The target is a PD(D/E)XK endonuclease domain-containing protein from Haloarculaceae.

Target sequence: MGRNQGHVDGELAEFAVAAALVSNGCRVSYTHGEYKYDLVADADDELLRVQVKKANRDTDTPWKYRLFTDQYDEGQVDLFAGYIPESGETFYATADEVGSEFRINAKSGEEMNEHNRDLAKLVGEYTFERAVSRLRENELTEGGT

Starting binder sequence: MLSKGEREFEMRTRLNGKEYVLRVKITENSVTLEANGTRKEVKADINEVAAVVADFLYEVIER

The two are predicted to dock like this:
């Protein structure tokens, strides 16, 4: 049990994400009970179901990370807040974007993406504001203006 | 008075059986954190808040 910073437990990660959501102007509640999402973020009177998940480091490529979700999560979550325990970096993706597998580069891999012609996603591009915008665009397209 | 780009708030958490009250003040270019008598100011933007909070609380716990 002698874990250190690289194994920050889920409680600290959930709180850190909650603080980030409040910083983005949301009001935040923790779920209690057997929910698939850890937090509810009230973003301008739109309630978003947010699940905080640890991003798993690729064994061969230290700047690549993956989220794993199952099909059940897609129906019960609006946003995933992924965190990278090794750096503390956090990124946000809609449930639709994540699907069954989601791969993303930490900031340390931004230049590798350019040099290797890798079109992998970058943490710096998956901010909360951008994720909410993408989510709301889907809603507007489906329901109209 | 806070501008549109500034936020200040207080949140409570329990870590390792102990409660912490975290105060956060965010400006365009900095994040100021306070908990349990410890204060730190970090040059960071809003997209780095989660990382800064996690690192800060991790340090407060190790104290």
């Amino acid at each position: 049990m002698g874990r250190n910073q690289g194994h920050v437990d889920g409680e600290l990660a959930e709180f850190a994400v909650a603080a980030a959501l409040v910083s983005n102007g949301c009001r935040v509640s923790y779920t209690h009970g057997e929910y698939k999402y850890d937090l509810v973020a009230d973003a301008d009177d739109e309630l978003l179901r947010v699940q905080v998940k640890k991003a798993n480091r690729d064994t061969d490529t230290p700047w690549k990370y993956r989220l794993f979700t199952d099909q059940y999560d897609e129906g019960q979550v609006d946003l995933f807040a992924g965190y990278i325990p090794e750096s503390g970096e956090t990124f946000y993706a809609t449930a639709d974007e994540v699907g069954s597998e989601f791969r993303i580069n930490a900031k340390s891999g931004e230049e590798m993406n350019e040099h290797n012609r890798d079109l992998a996603k970058l943490v710096g591009e998956y901010t909360f504001e951008r994720a909410v915008s993408r989510l709301r665009e889907n809603e507007l397209t489906e329901g109209g203006t | 008075m806070l501008s549109k780009g500034e936020r200040e708030f207080e949140m409570r958490t329990r870590l390792n059986g102990k409660e912490y009250v975290l105060r956060v003040k965010i400006t365009e270019n900095s994040v100021t954190l306070e908990a349990n008598g410890t204060r730190k100011e970090v040059k960071a933007d809003i997209n780095e808040v989660a990382a800064v909070v996690a690192d800060f609380l991790y340090e407060v716990i190790e104290r």

All structures and binding effects described here were computed with a model, and none was measured.

## Round 1

The variant carrying F9L, R12S and N16D was predicted to bind far less tightly than the parent, the starting design. Phe9, on the binder's first strand, had rested against target Ala19, Val22 and Ser23, while binder Arg12 only grazed target Phe15 and the loop residue Asn16 had no lasting contact. The model could not place the variant reliably, so the loss could not be traced to one mutation.

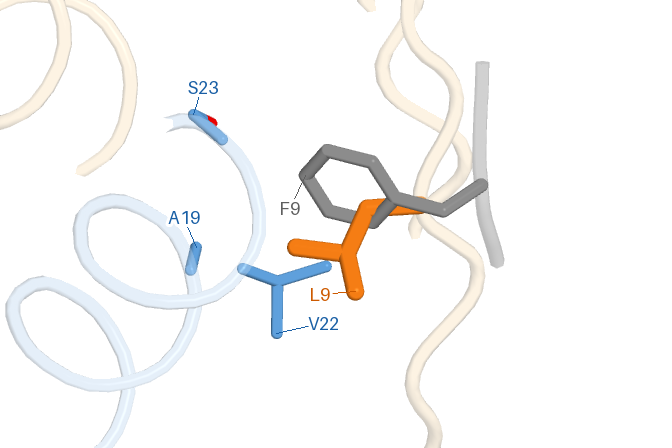
F9L overlaid on the parent's pose beside target Ala19, Val22 and Ser23, with the old side chain gray, the new one orange and target residues blue. Throughout, dashed lines are the polar contacts of just the one model drawn; a bond that most other predictions lack is treated as absent in the text.

## Round 2

The binder bearing L15I, N47Y and A54S was expected to engage the target much more weakly than the parent. Leu15, on the first strand, had lain against target Glu11 and Leu12, but isoleucine, which branches closer to the backbone, hardly reached them. On the binder's helix, Tyr47 kept the contact with target Thr127 and Ser54 gained a hydrogen bond to target Tyr83, while Val49 lost target Ser23. The new bond apparently could not make up for looser packing.

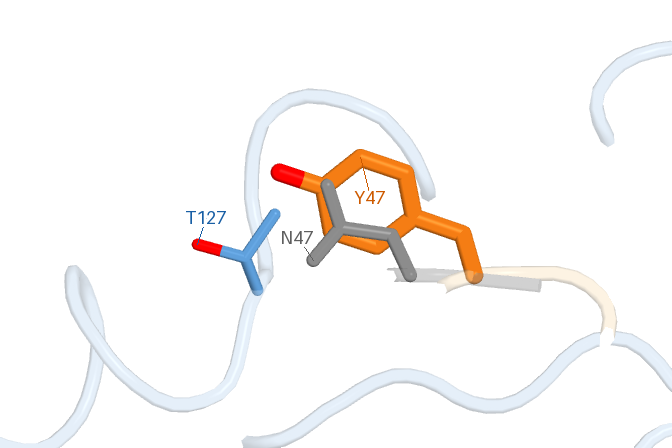
N47Y beside target Thr127.

## Round 3

Together, R7E, F9T and I26F greatly hindered predicted binding. Binder Arg7 had hydrogen-bonded to the backbone of target Ser23, whereas the shorter glutamate found no stable partner. Thr9 reached only target Val22, giving up Ala19 and Ser23, although Phe26 on the second strand still met target Ser23. The binder shifted, losing the contact of its Asn47 with target Thr127 and the salt bridge from its Glu48 to target Lys107. Poorer coverage of the target helix was a plausible cause.

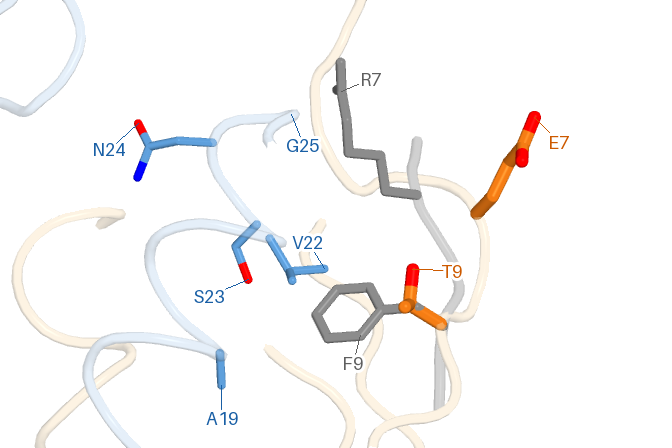
F9T and R7E near target Ala19, Val22 and Ser23.

## Round 4

The model suggested that T13S, A50G and A51H left affinity far lower than before. Ser13 still touched target Phe15, and His51 still touched target Gly88. Ala50, in the binder's helix, had fitted against target Ala16 and Thr90, but glycine only skimmed the surface. Removing that methyl group may have left a gap and destabilized the helix, although the other mutations could have contributed.

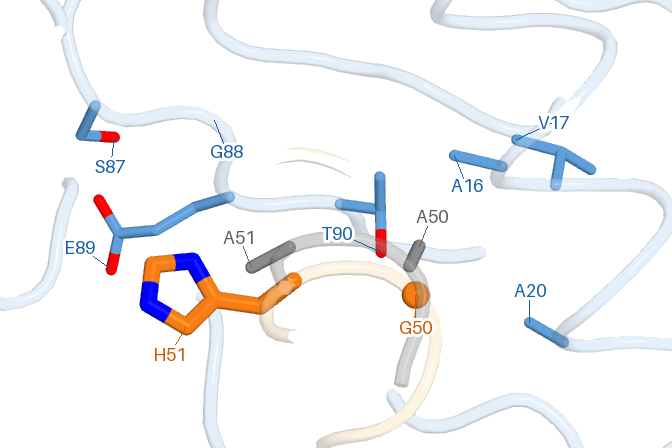
A50G and A51H near target Ala16, Gly88 and Thr90.

## Round 5

Predicted binding with R7E, I46K and V49I worsened. Glu7 again lacked the arginine's hydrogen bond to the backbone of target Ser23, although Lys46 on the helix supplied one and kept the isoleucine's contacts with target Ser23 and Asn24. Ile49 held target Ala20 but lost Ser23. The binder's links to target Thr127 and Lys107 also disappeared, so the replacement hydrogen bond seemed insufficient compensation.

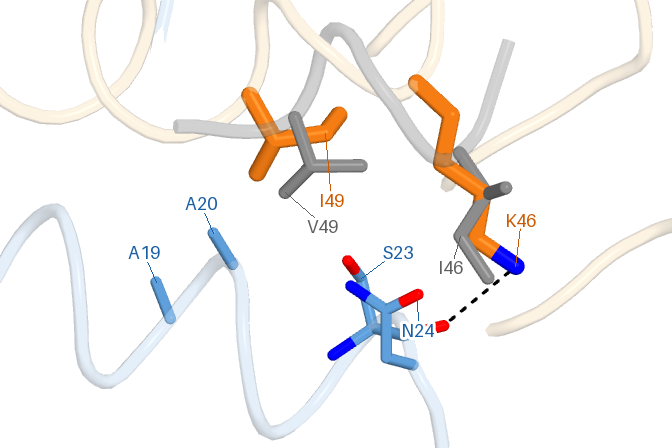
V49I and I46K near target Ala20, Ser23 and Asn24.

## Round 6

The M11T, L22V and Y58Q variant was computed to bind much less tightly than the parent. Met11 had stretched from the first strand across target Phe15, Ala18, Ala19 and Val22, while threonine reached only Phe15. Binder Val22 kept the leucine's contact with target Phe15, and Gln58, like the tyrosine, made only glancing contacts. Other binder residues closed in on target Phe15 and Ala19, but the links to Thr127 and Lys107 were lost. The long, nonpolar methionine was probably missed.

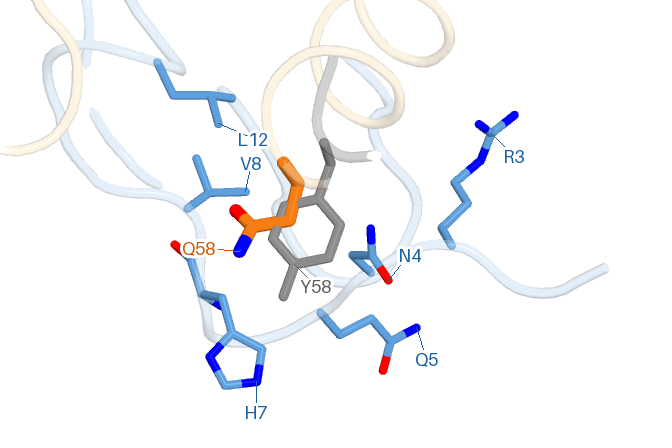
Y58Q near target Arg3, Gln5, Val8 and Leu12.

## Round 7

With F9Y, N47Y and V49Q, the binder was predicted to engage the target far more weakly than the parent. No dependable binding arrangement emerged. Binder Phe9 and Val49 had covered a largely nonpolar patch at target Ala19, Ala20, Val22 and Ser23, with Asn47 off at target Thr127. Burying a hydroxyl or an amide on that patch without a partner could have been costly.

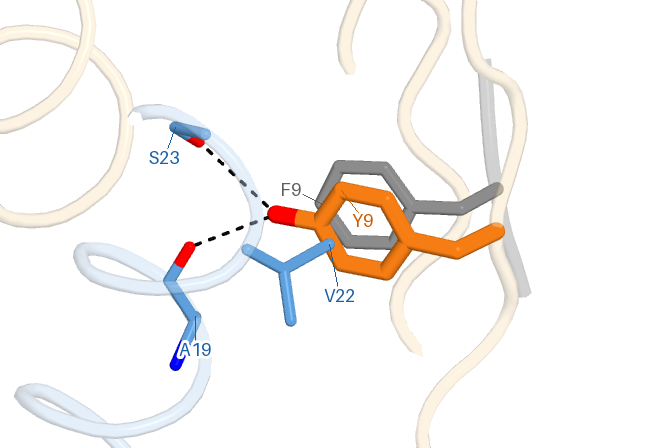
F9Y near target Ala19, Val22 and Ser23.

## Round 8

In the model, R12V, L15R and A51Q strongly hindered binding. Val12, like the arginine, scarcely met target Phe15. Arg15 exchanged the leucine's packing against target Glu11 and Leu12 for a salt bridge to target Asp9, and Gln51 added a hydrogen bond to the backbone of target Ser87. Meanwhile, binder Met11 lost target Val22, and the salt bridge to target Lys107 broke. Exposed polar pairs compete with water, which may explain why the new ones did not offset these losses.

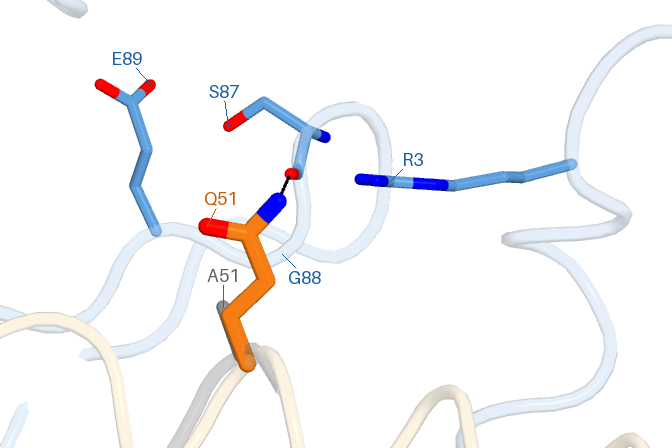
A51Q near target Ser87 and Gly88.

## Round 9

Calculations suggested that L15D, V49I and V53A left affinity well below the parent's. The variant had no trustworthy modelled position. Binder Val53 had sat centrally, against target Phe15, Ala16 and Ala19, with Val49 nearby on target Ala20 and Ser23. Alanine may have underfilled the central space, while Asp15 would have brought a negative charge up to target Glu11.

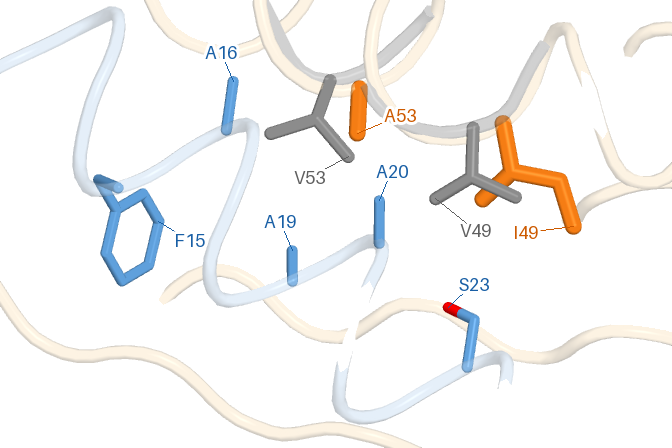
V53A and V49I overlaid on the parent's pose near target Phe15, Ala16, Ala19 and Ala20.

## Round 10

Modelled binding with M1H, F9M and Y58R worsened sharply. The binder's first residue remained clear of the target, and Met9 traded target Ser23 for Ala18. Tyr58, late in the helix, had only brushed target Arg3 and Gln5, whereas Arg58 formed a salt bridge with target Asp9 and leaned on Leu12. The binder moved, gaining some packing but pulling its Met11 off target Ala19 and Val22 and its Leu15 off target Leu12. These contacts did not clearly explain so large a decline.

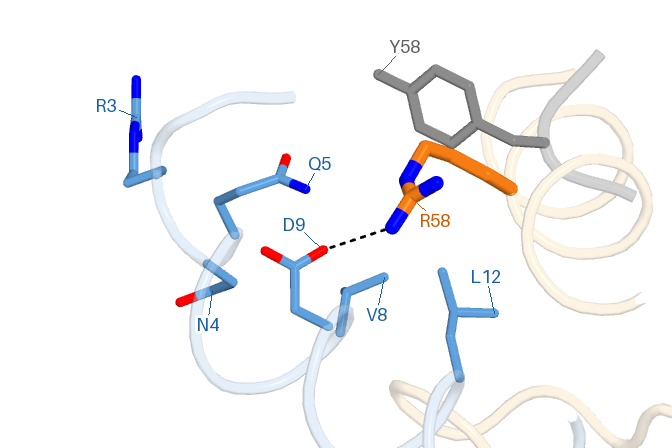
Y58R near target Arg3, Gln5, Asp9 and Leu12.

## Round 11

The T13K, I46R and Y58R variant was predicted to bind more tightly than the parent. On the first strand, Thr13 had met only target Phe15, but the longer lysine lay along target Glu14, Phe15 and Tyr30 and formed a salt bridge with Glu14. Arg58 again engaged target Asp9 and Leu12, now also hydrogen-bonding to Tyr83. Arg46 gave up the isoleucine's packing and only grazed target Ser23. As the binder shifted, its Met11 left target Ala19 and Val22 and reached Glu14.

Lysine and arginine plausibly suited this part of the target because they combine a hydrocarbon stem for packing with a positive tip for an acidic partner. Round 10 had shown, however, that Arg58 did not guarantee a gain. This variant became the parent.

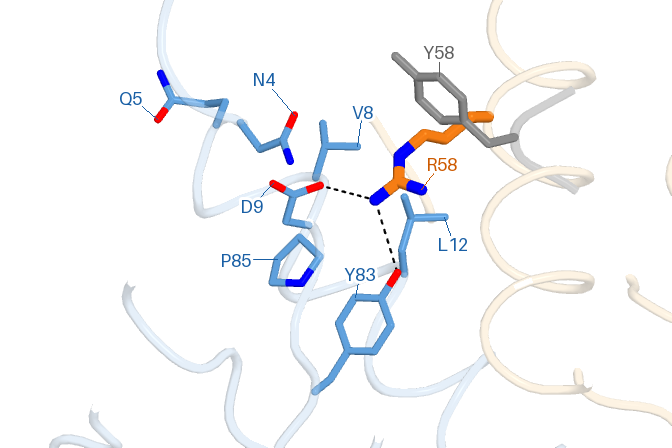
Y58R near target Asp9, Leu12 and Tyr83.

## Round 12

The binder bearing M11E, K13R and A51N was expected to engage the target much less tightly than the new parent. The model found no convincing placement. Binder Met11 and Lys13 had both lain against target Glu14, Phe15 and Tyr30, and Ala51 against target Gly88. Arginine preserved the charge at position 13, but glutamate at position 11 may have been repelled by target Glu14.

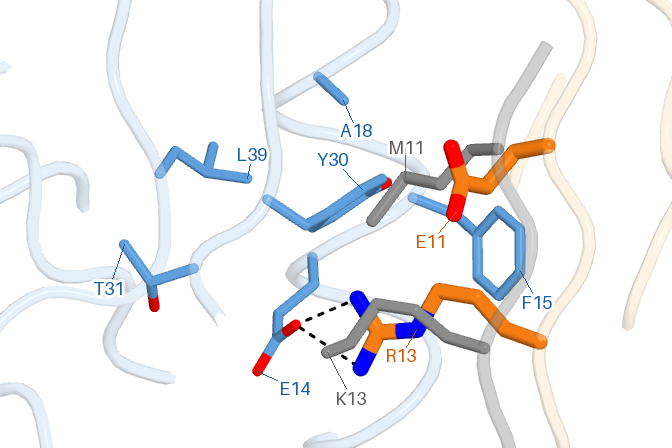
K13R and M11E near target Glu14, Phe15 and Tyr30.

## Round 13

The combination of F9L, N47D and R63Q helped predicted binding. Leu9 covered target Ala18, Ala19 and Val22 just as phenylalanine had, and binder positions 47 and 63 had no persistent contact before or after. The contacts therefore did not explain the gain, although the latter two mutations made the binder more negative. F9L had also been part of the losing round 1, so either its companions were responsible there or its effect depended on context. All three mutations were carried forward.

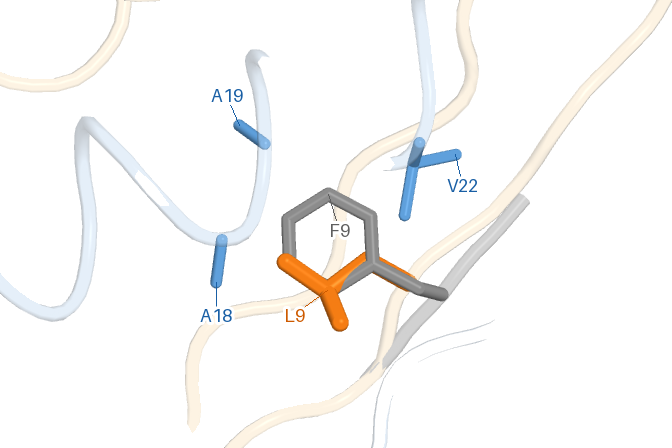
F9L against target Ala18, Ala19 and Val22.

## Round 14

The model suggested that E8P, N16D and Y20I left affinity about where it was. Pro8, like the glutamate, only skirted target Val22. In the binder's loop, Asp16 kept the asparagine's contact with target Val8 and its backbone hydrogen bond to target Glu11, a bond that needs no particular side chain. Binder Ile20 settled against target Phe15 as binder Leu15 withdrew from it, perhaps an even exchange. The parent was retained.

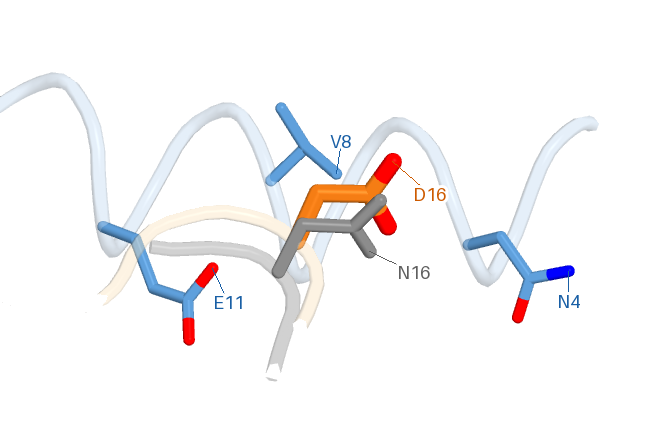
N16D near target Val8 and Glu11.

## Round 15

Computed binding with R7M, L15E and A50K worsened greatly, and the variant could not be positioned with any certainty. Binder Arg7 had lain over target Val22 and Gly25. Glu15 put an acid where leucine had covered target Glu11, Leu12 and Phe15, while Lys50 put a long, charged chain where alanine had fitted against target Ala16. Repulsion and crowding were both plausible causes.

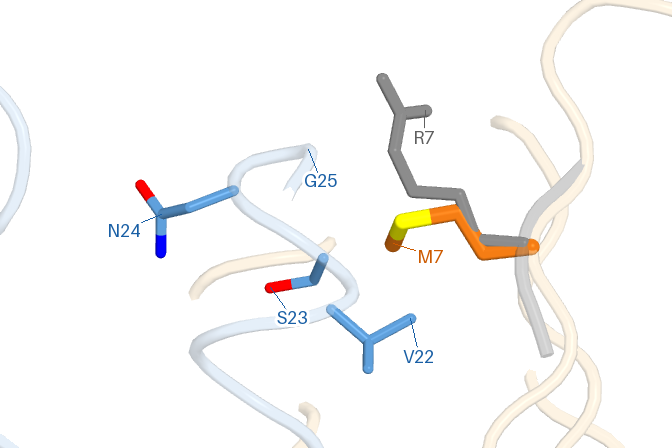
R7M overlaid on the parent's pose near target Val22 and Gly25.

## Round 16

The E8R, L15A and L57K variant was predicted to bind far less tightly than the parent. Its placement, too, was unresolved. Binder Glu8 had been peripheral, but Leu15 on the strand and Leu57 on the helix had jointly covered target Leu12 and Phe15. Shortening one and charging the other probably disrupted that hydrophobic cluster.

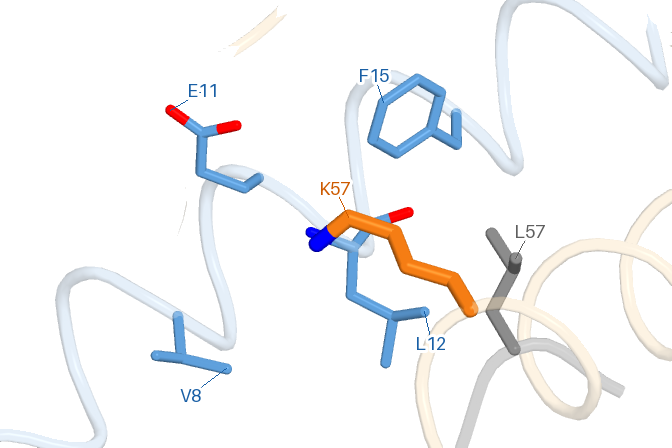
L57K near target Leu12 and Phe15.

## The resulting design

The best design was the round 13 variant, which carried F9L, T13K, I46R, N47D, Y58R and R63Q. It was predicted to bind far better than the starting design, with a confidently modelled interface.

Final sequence: MLSKGERELEMRKRLNGKEYVLRVKITENSVTLEANGTRKEVKADRDEVAAVVADFLREVIEQ

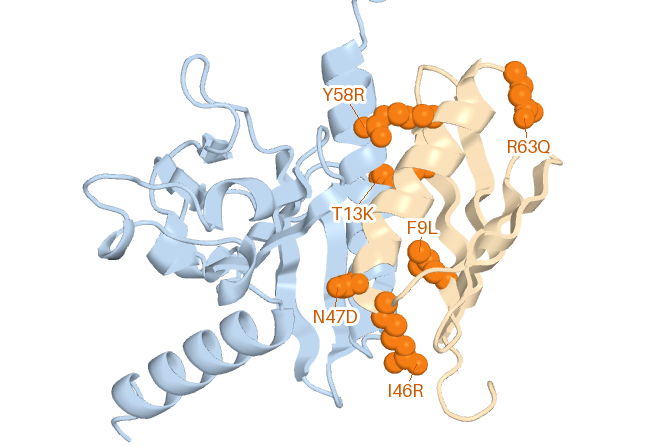
The final complex, with the target pale blue, the binder pale orange and the side chains that differ from the start as orange spheres.

## What the predictions favored

Because mutations always came in groups, the preferences at individual positions remained inferences. The predictions favored a binder whose sheet and helix together covered the target helix from Val8 to Ser23, especially Leu12, Phe15, Ala19 and Val22. On the binder's sheet, this called for leucine or phenylalanine at position 9, a long nonpolar chain such as methionine at 11, and leucine at 15 and 22. On its helix, it called for valine at 49 and 53, leucine at 57, and compact alanines at 50, 51 and 54.

Around this core, the predictions favored long, positive side chains, with binder Lys13 paired with target Glu14 and binder Arg58 with target Asp9 and Tyr83. Binder Arg7 covered target Val22 at the other end, and the backbones of binder residues 12, 16 and 46 added hydrogen bonds. Changes to avoid were shrinking the core side chains, making them polar or charged, placing acids near target Glu11 or Glu14, crowding the alanine positions, and giving up packing for a new polar contact.